Engineer: Which surface of the target does this binder cover?

Analyst: It covers the exposed edge of a β-strand, the helical face beside it and nearby loops on an Lrp/AsnC family transcriptional regulator from Actinomycetota. All structures and binding effects here are model predictions, so experiments could show something different.

Engineer: The target sequence is: MDDIDREILRELQKDGRLTNQELAQRVGLTASPCMRRVRQLEQDGVIQGYRAVVDPDAVGRGFEVLVSIERDTREVAAFEEALQTLPDVVEAYRLMGSPACLLRVAVADLAAYEKLWTEKLTTLPGVTAVNSQIIMKPIKEPVGLPVER

The starting minibinder, 69 residues long, is: SDFENYSPAERQALIREVVQGLLERHDRLAAEARAKGRDDIEYSLDVNAEDMDIESAVRLYKYLDKLNQ

Predicted starting complex, target first:
Amino acid sequence: MDDIDREILRELQKDGRLTNQELAQRVGLTASPCMRRVRQLEQDGVIQGYRAVVDPDAVGRGFEVLVSIERDTREVAAFEEALQTLPDVVEAYRLMGSPACLLRVAVADLAAYEKLWTEKLTTLPGVTAVNSQIIMKPIKEPVGLPVER
Amino acid sequence: SDFENYSPAERQALIREVVQGLLERHDRLAAEARAKGRDDIEYSLDVNAEDMDIESAVRLYKYLDKLNQ
């Protein structure tokens, strides 16, 4: 991966809707060689995809909670499979140590979180502890990955 | 803003009320879960008055007020 590929990644992380022509202009190429480099980055899995970034308040999901979960290590596979079915869980991580798992949930309000907690989180396979921390506000917006050598 | 006219004492009083309200609701839900046979799970809500800012307190108070009506 050379410096031109790194610049392509930098520009696309800022604006994934750049046309091939706009991107090429920014990185100092014509459209055809630029498009070939982008396609190669996609085929190689360096670019894993493109997604819209959505304002949570605009879609009625401005109430966010970090949820720390301890669960029986014998139930990890069932636990993680069940998590995949919960659309309100927008991020989830298996961690080394404690807590064993960390979730970010996004719902409309406190009542919606209490319902999710009661009906879904406490019924996940093997759960032995559920801790909730309400997110007051995000401090830093996603800025993409640094791609410098 | 909703909180610009709060005195320091009024801000602390609101924050304490919100913290208490959130903890009371959590304790009720945990008690209900234990009554349904999930008494082997530890439930906790991490909230403390020292970390809560007034903007968050006002927002959370509105949710609690709606739930108590």
């Amino acid at each position: 991966m050379d410096d031109i590929d790194r610049e392509i990644l930098r520009e696309l992380q800022k604006d994934g809707r750049l046309t091939n022509q706009e991107l090429a202009q920014r990185v100092g190429l014509t459209a055809s060689p630029c498009m070939r480099r982008v396609r190669q980055l996609e085929q190689d899995g360096v670019i894993q995809g493109y997604r819209a970034v959505v304002d949570p308040d605009a879609v009625g999901r401005g109430f966010e909670v970090l949820v720390s979960i301890e669960r029986d290590t014998r139930e990890v596979a069932a636990f993680e499979e069940a998590l995949q079915t919960l659309p309100d869980v927008v991020e989830a991580y298996r961690l080394m140590g404690s807590p064993a798992c960390l979730l970010r949930v996004a719902v409309a309000d406190l009542a919606a979180y209490e319902k999710l907690w009661t009906e879904k989180l406490t019924t996940l396979p093997g759960v032995t502890a559920v801790n909730s921390q309400i997110i007051m506000k995000p401090i830093k917006e996603p800025v993409g990955l640094p791609v410098e050598r | 803003s909703d909180f610009e006219n709060y005195s320091p004492a009024e801000r602390q009083a609101l924050i304490r009320e919100v913290v208490q309200g959130l903890l009371e609701r959590h304790d009720r839900l945990a008690a209900e879960a234990r009554a349904k046979g999930r008494d082997d799970i530890e439930y906790s809500l991490d909230v403390n008055a020292e970390d809560m800012d007034i903007e968050s307190a006002v927002r959370l108070y509105k949710y609690l007020d709606k739930l108590n009506q």

How do they fit together?

Analyst: The binder's strand, E42 to D46, pairs with the target's backbone at T128, V130 and S132. Its first helix lies against target L110, E114, W117 and I134, while its second covers target F63, L110, A111 and M136. Each variant is compared with the reference, meaning the best design so far.

Engineer: What does I41L do, in the binder loop leading into the strand?

Analyst: I41 rests against target V127, T128 and A129. With leucine, predicted affinity is lower, so the starting design stays the reference. No reliable bound arrangement emerges, which leaves the cause uncertain, but isoleucine's branch near the backbone may suit this spot better.

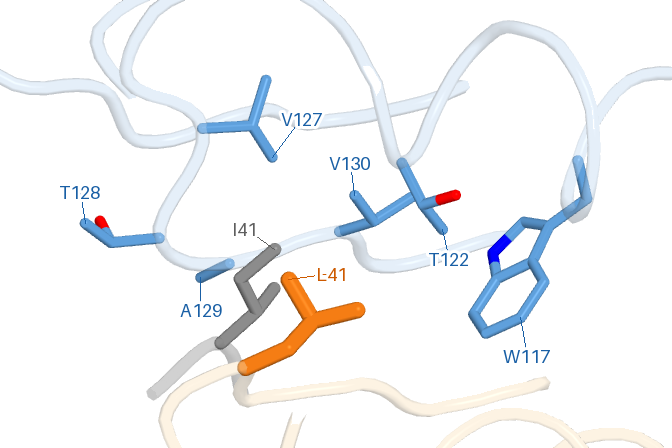
I41L, with the old side chain in gray, the new one in orange, and target W117, T122 and V127 to V130 in blue. These views use one predicted model apiece and draw its polar contacts as dashes; the description keeps to bonds found in a majority of the models.

Engineer: And D46P, at the far end of the strand?

Analyst: D46 pairs its backbone with target S132, hydrogen bonds to N131 and touches Q133. Predicted affinity drops, and the variant cannot be placed with confidence. Proline lacks an amide hydrogen and restricts the backbone, so it probably disrupts strand pairing.

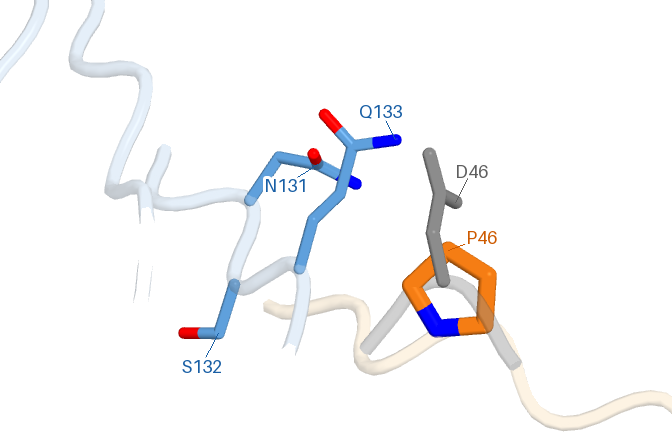
D46P beside target N131, S132 and Q133.

Engineer: What about D46S, replacing that same aspartate against target N131, S132 and Q133?

Analyst: Predicted affinity is higher, and D46S enters the reference. Serine keeps those contacts, although binder L22 loses touch with target L110. The contacts do not explain the gain, but a small neutral group may cost less to remove from water than a carboxylate.

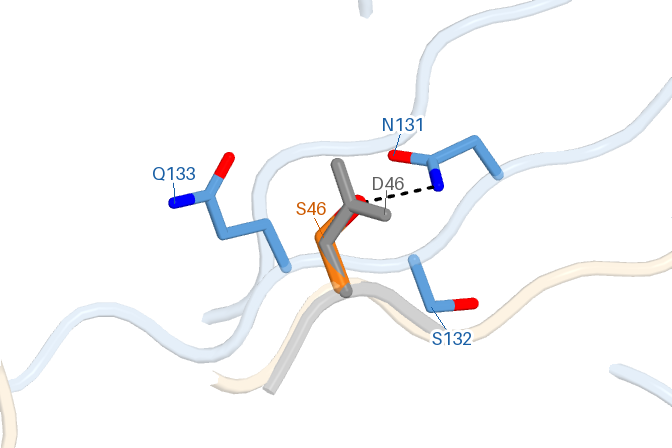
D46S beside target N131, S132 and Q133.

Engineer: How does S44L fare, in the middle of the strand?

Analyst: S44 makes backbone hydrogen bonds with target V130 and S132 and also bonds to N131. This variant has far lower predicted affinity and no dependable pose. Leucine has no hydroxyl to offer, and its bulk may keep the strands from closing together.

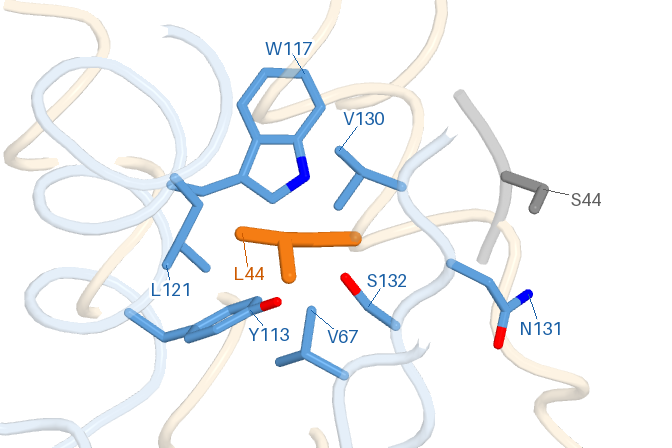
S44L laid onto the reference's pose, with target residues including Y113, W117, V130, N131 and S132.

Engineer: In the second helix, what comes of S56T?

Analyst: S56 sits against target M136. Threonine gives higher predicted affinity, so the reference now carries D46S and S56T. T56 still meets M136, and binder L22 regains target L110. The added methyl group plausibly makes a closer fit against the methionine.

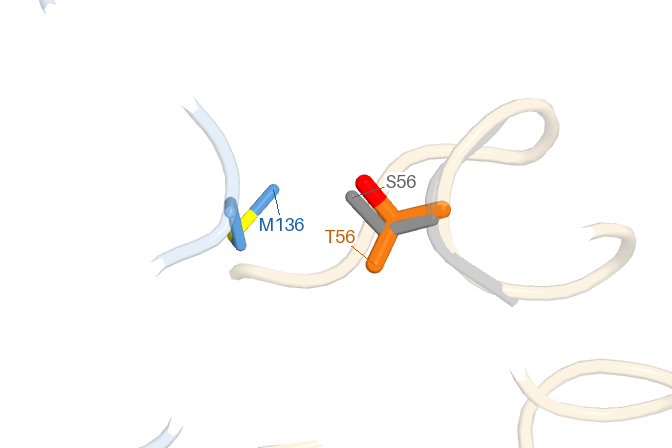
S56T next to target M136.

Engineer: E42K reverses a charge on the strand. What follows?

Analyst: E42 pairs with the backbone of target T128 and V130 and lies against A129. Predicted affinity is about the same, so the reference keeps glutamate. Lysine preserves those contacts, and binder A33 picks up target W117. The hydrogen bonds here run through the backbone, which probably explains why either charge serves.

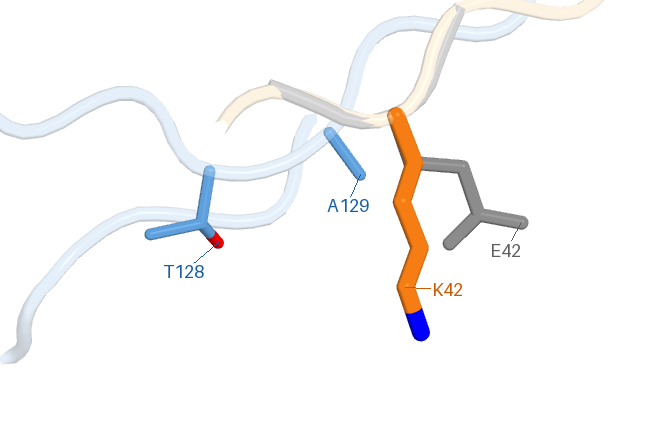
E42K alongside target T128 and A129.

Engineer: What happens with L29W in the first helix?

Analyst: L29 nestles against target E114 and W117. The mutation lowers predicted affinity. Tryptophan keeps both partners, reaches target L110 and Y113 and hydrogen bonds to E114, but binder H26 comes off W117. The large ring may gain its contacts at the expense of the surrounding fit.

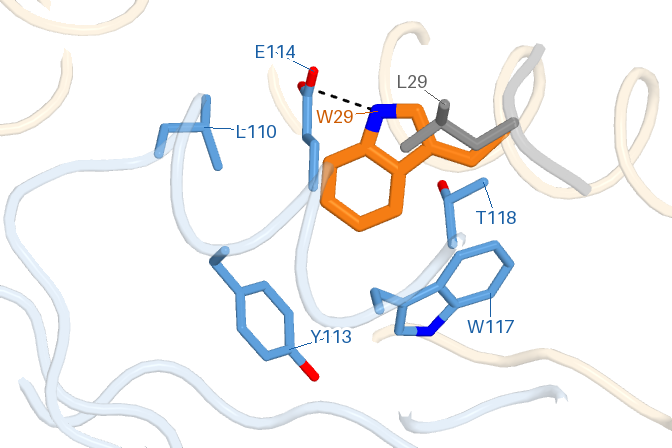
L29W among target L110, Y113, E114, W117 and T118.

Engineer: Back on the strand, how about L45D?

Analyst: L45 leans on target S132. Predicted affinity is far lower with aspartate, which only grazes target N131 and S132. Binder I41 gains target T122 and binder L60 gains target I134, while binder H26 loses W117. A charge in place of a hydrophobic side chain probably weakens local packing, and aspartate is also a poor strand former.

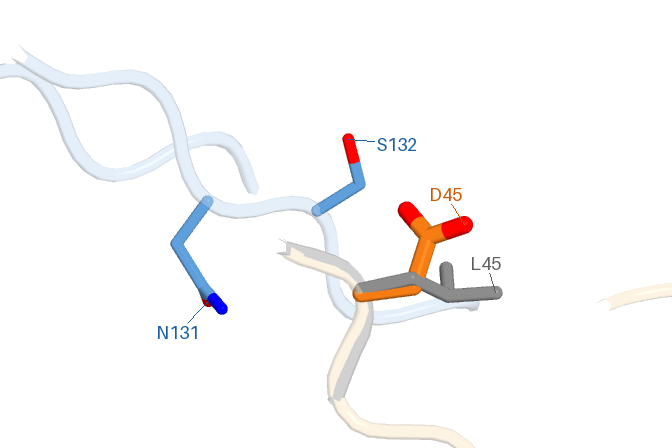
L45D near target N131 and S132.

Engineer: What does H26W do in the first helix?

Analyst: H26 contacts target W117 in the reference. The variant comes out lower in predicted affinity. Its new ring lies against target L110, Y113 and S132 instead. Binder L22 loses L110, and binder R38 gains a hydrogen bond to the backbone of target T122. Tryptophan may be competing with L22 for room.

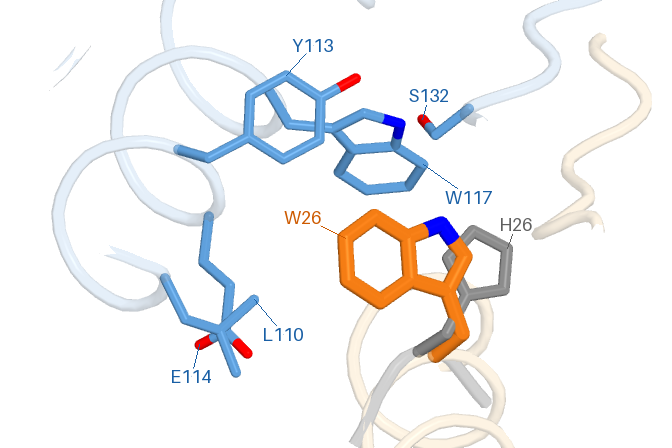
H26W with target L110, Y113, E114, W117 and S132.

Engineer: And R59Y, in the second helix?

Analyst: R59 hydrogen bonds to the target's backbone, at G62 in the starting design and at M136 in the current reference. Predicted affinity falls sharply. Tyrosine merely brushes target F63 and A108, and binder D53 loses its contact with M136. A rigid ring probably cannot reach the backbone as arginine's long, flexible side chain does.

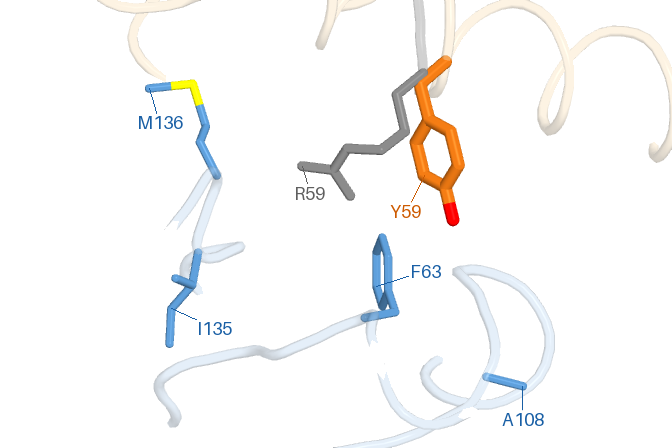
R59Y near target F63, A108, I135 and M136.

Engineer: What is the effect of E55A, on the same helix?

Analyst: E55 has no lasting contact with the target. Predicted affinity is essentially unchanged, and the mutation is not carried forward. Alanine finds no steady partner either, suggesting that this position contributes little to the interface.

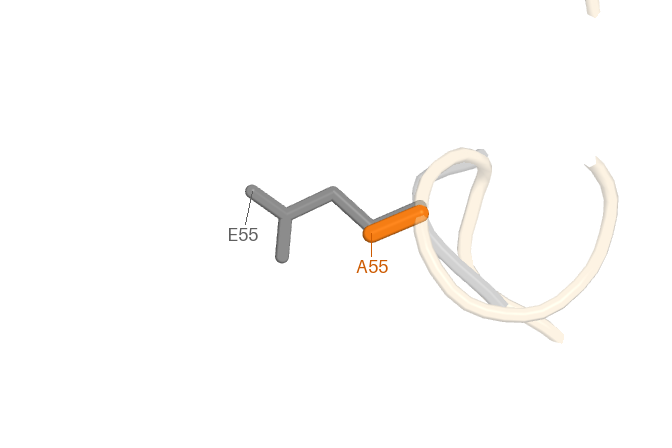
E55A, with no target residue close enough to be drawn.

Engineer: How does A30L turn out, in the first helix?

Analyst: A30 only skims target W117. Leucine brings lower predicted affinity and still hardly reaches that ring. Elsewhere, binder A33 meets W117, binder Y43 meets target V130, and binder R38 bonds to the backbone of target T122. Binder L22 and H26 lose target L110 and W117, respectively. The extra bulk may shift how the helix sits.

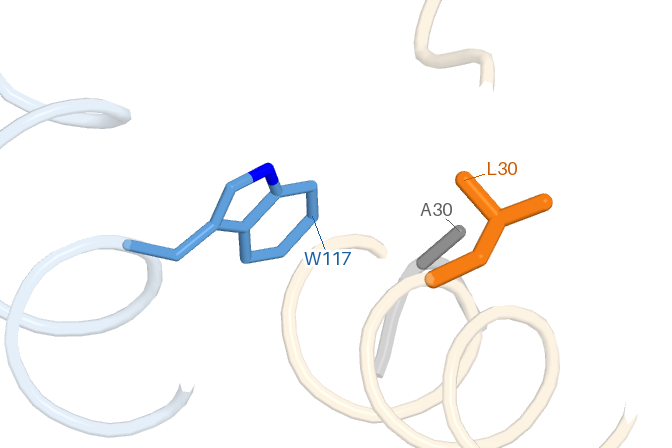
A30L next to target W117.

Engineer: What about M52W, in the loop before the second helix?

Analyst: M52 makes only glancing contact with target M136. Predicted affinity is lower for this variant. Tryptophan does settle against M136, but binder D53 loses its own contact there, so the ring may displace a useful neighbor.

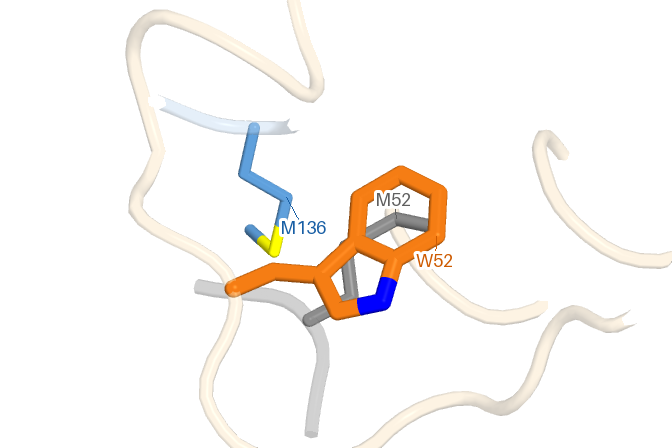
M52W next to target M136.

Engineer: What does S44L do now that the reference includes S56T?

Analyst: S44 still pairs with target V130 and S132 and bonds to N131. Once again predicted affinity is far lower, with no trustworthy placement of the binder. The same result in both backgrounds suggests a local problem, probably crowding at the paired strands.

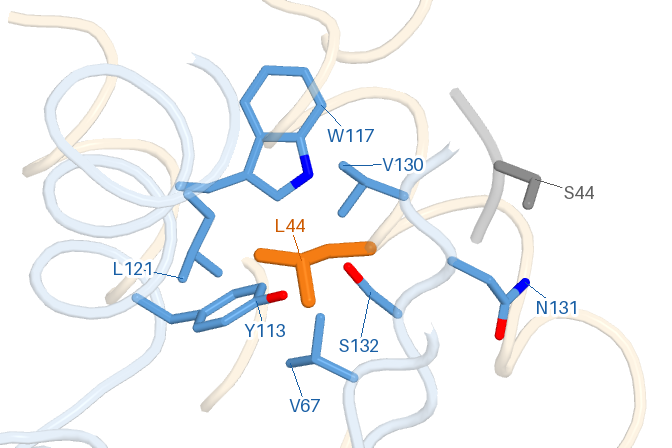
S44L laid onto the pose of the reference carrying S56T, with target residues including Y113, W117, V130, N131 and S132.

Engineer: And Y63D, in the binder's second helix?

Analyst: Binder Y63 lies against target F63, D109 and L110. Aspartate raises predicted affinity, and Y63D joins the reference. D63 still touches L110 and now hydrogen bonds to its backbone. It also sits near the like charge of target D109, and binder H26 loses target W117. A carboxylate is a good acceptor for a backbone amide, so the new bond may outweigh those costs.

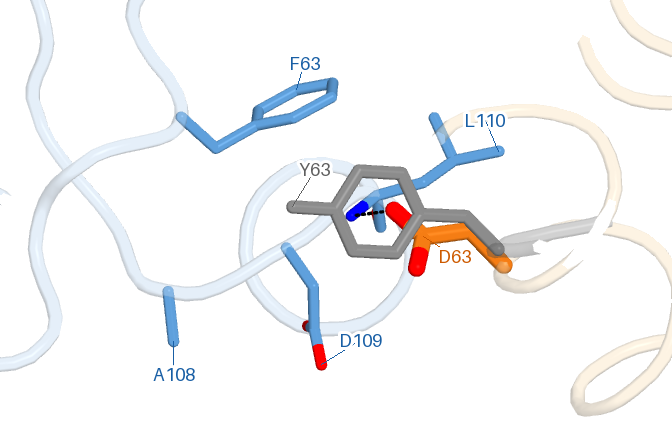
Y63D among target F63, A108, D109 and L110.

Engineer: How does L23K fare, in the first helix?

Analyst: L23 has no consistent partner on the target. Predicted affinity stays about level, so the reference keeps leucine. Lysine makes no steady contact either, which probably explains the tolerance. Binder D63 is no longer close to target D109, but that brings no evident benefit.

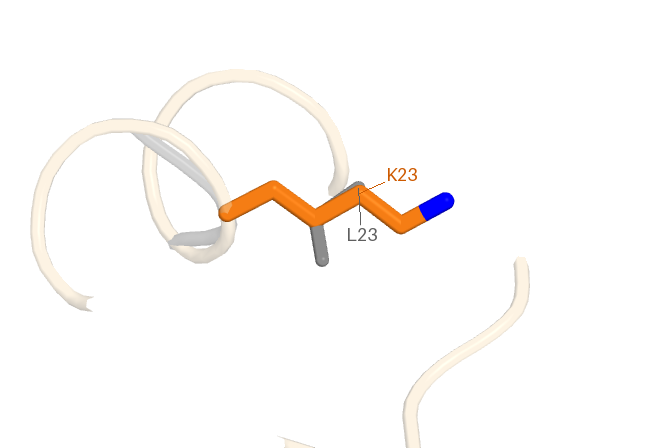
L23K, with no target residue near enough to be drawn.

Engineer: Which design is best overall?

Analyst: The one carrying D46S, S56T and Y63D. Its predicted affinity is far higher than that of the starting design, and its interface is modelled with confidence.

Its sequence is: SDFENYSPAERQALIREVVQGLLERHDRLAAEARAKGRDDIEYSLSVNAEDMDIETAVRLYKDLDKLNQ

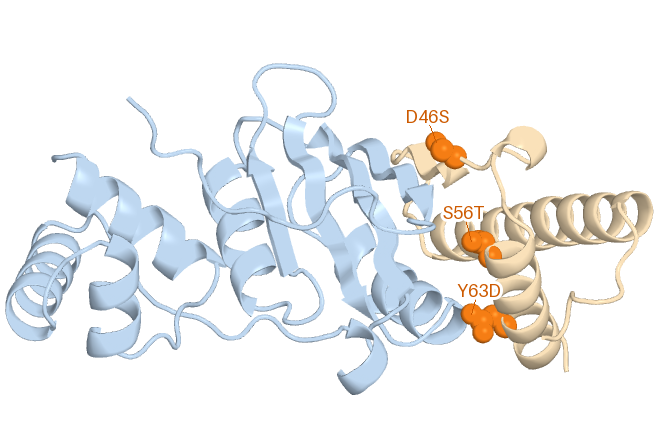
The whole final complex, with the target in pale blue, the binder in pale orange and the side chains that differ from the start as orange spheres.

Engineer: So what does this target want from a binder?

Analyst: The predictions favor a strand at binder positions 42 to 46 that pairs with the backbone of target T128, V130 and S132. They prefer isoleucine leading into it at 41, small polar serines at 44 and 46 near target N131, and hydrophobic leucine at 45. Position 42 accepts either glutamate or lysine.

Beside the strand, the favored design covers target W117 with binder L29 and Y43, and target L110 with binder L22, L64 and L67. Binder L60 rests on target F63, binder R25 forms a salt bridge with target E114, and binder R38 hydrogen bonds to target T118 and T122. Of these binder residues only L29 is varied, so the other roles rest on modelled contacts alone.

In the second helix, the predictions favor threonine at 56 against target M136 and aspartate at 63 to accept a bond from the backbone of target L110. They also strongly prefer arginine to tyrosine at 59, although R59 has no steady target contact in the final design.

They disfavor proline at 46, leucine at 44 and aspartate at 45, all within the strand. They also disfavor added bulk in the form of tryptophan at 26, 29 or 52, or leucine at 30. On this surface, a larger side chain can touch more of the target and still lower predicted affinity.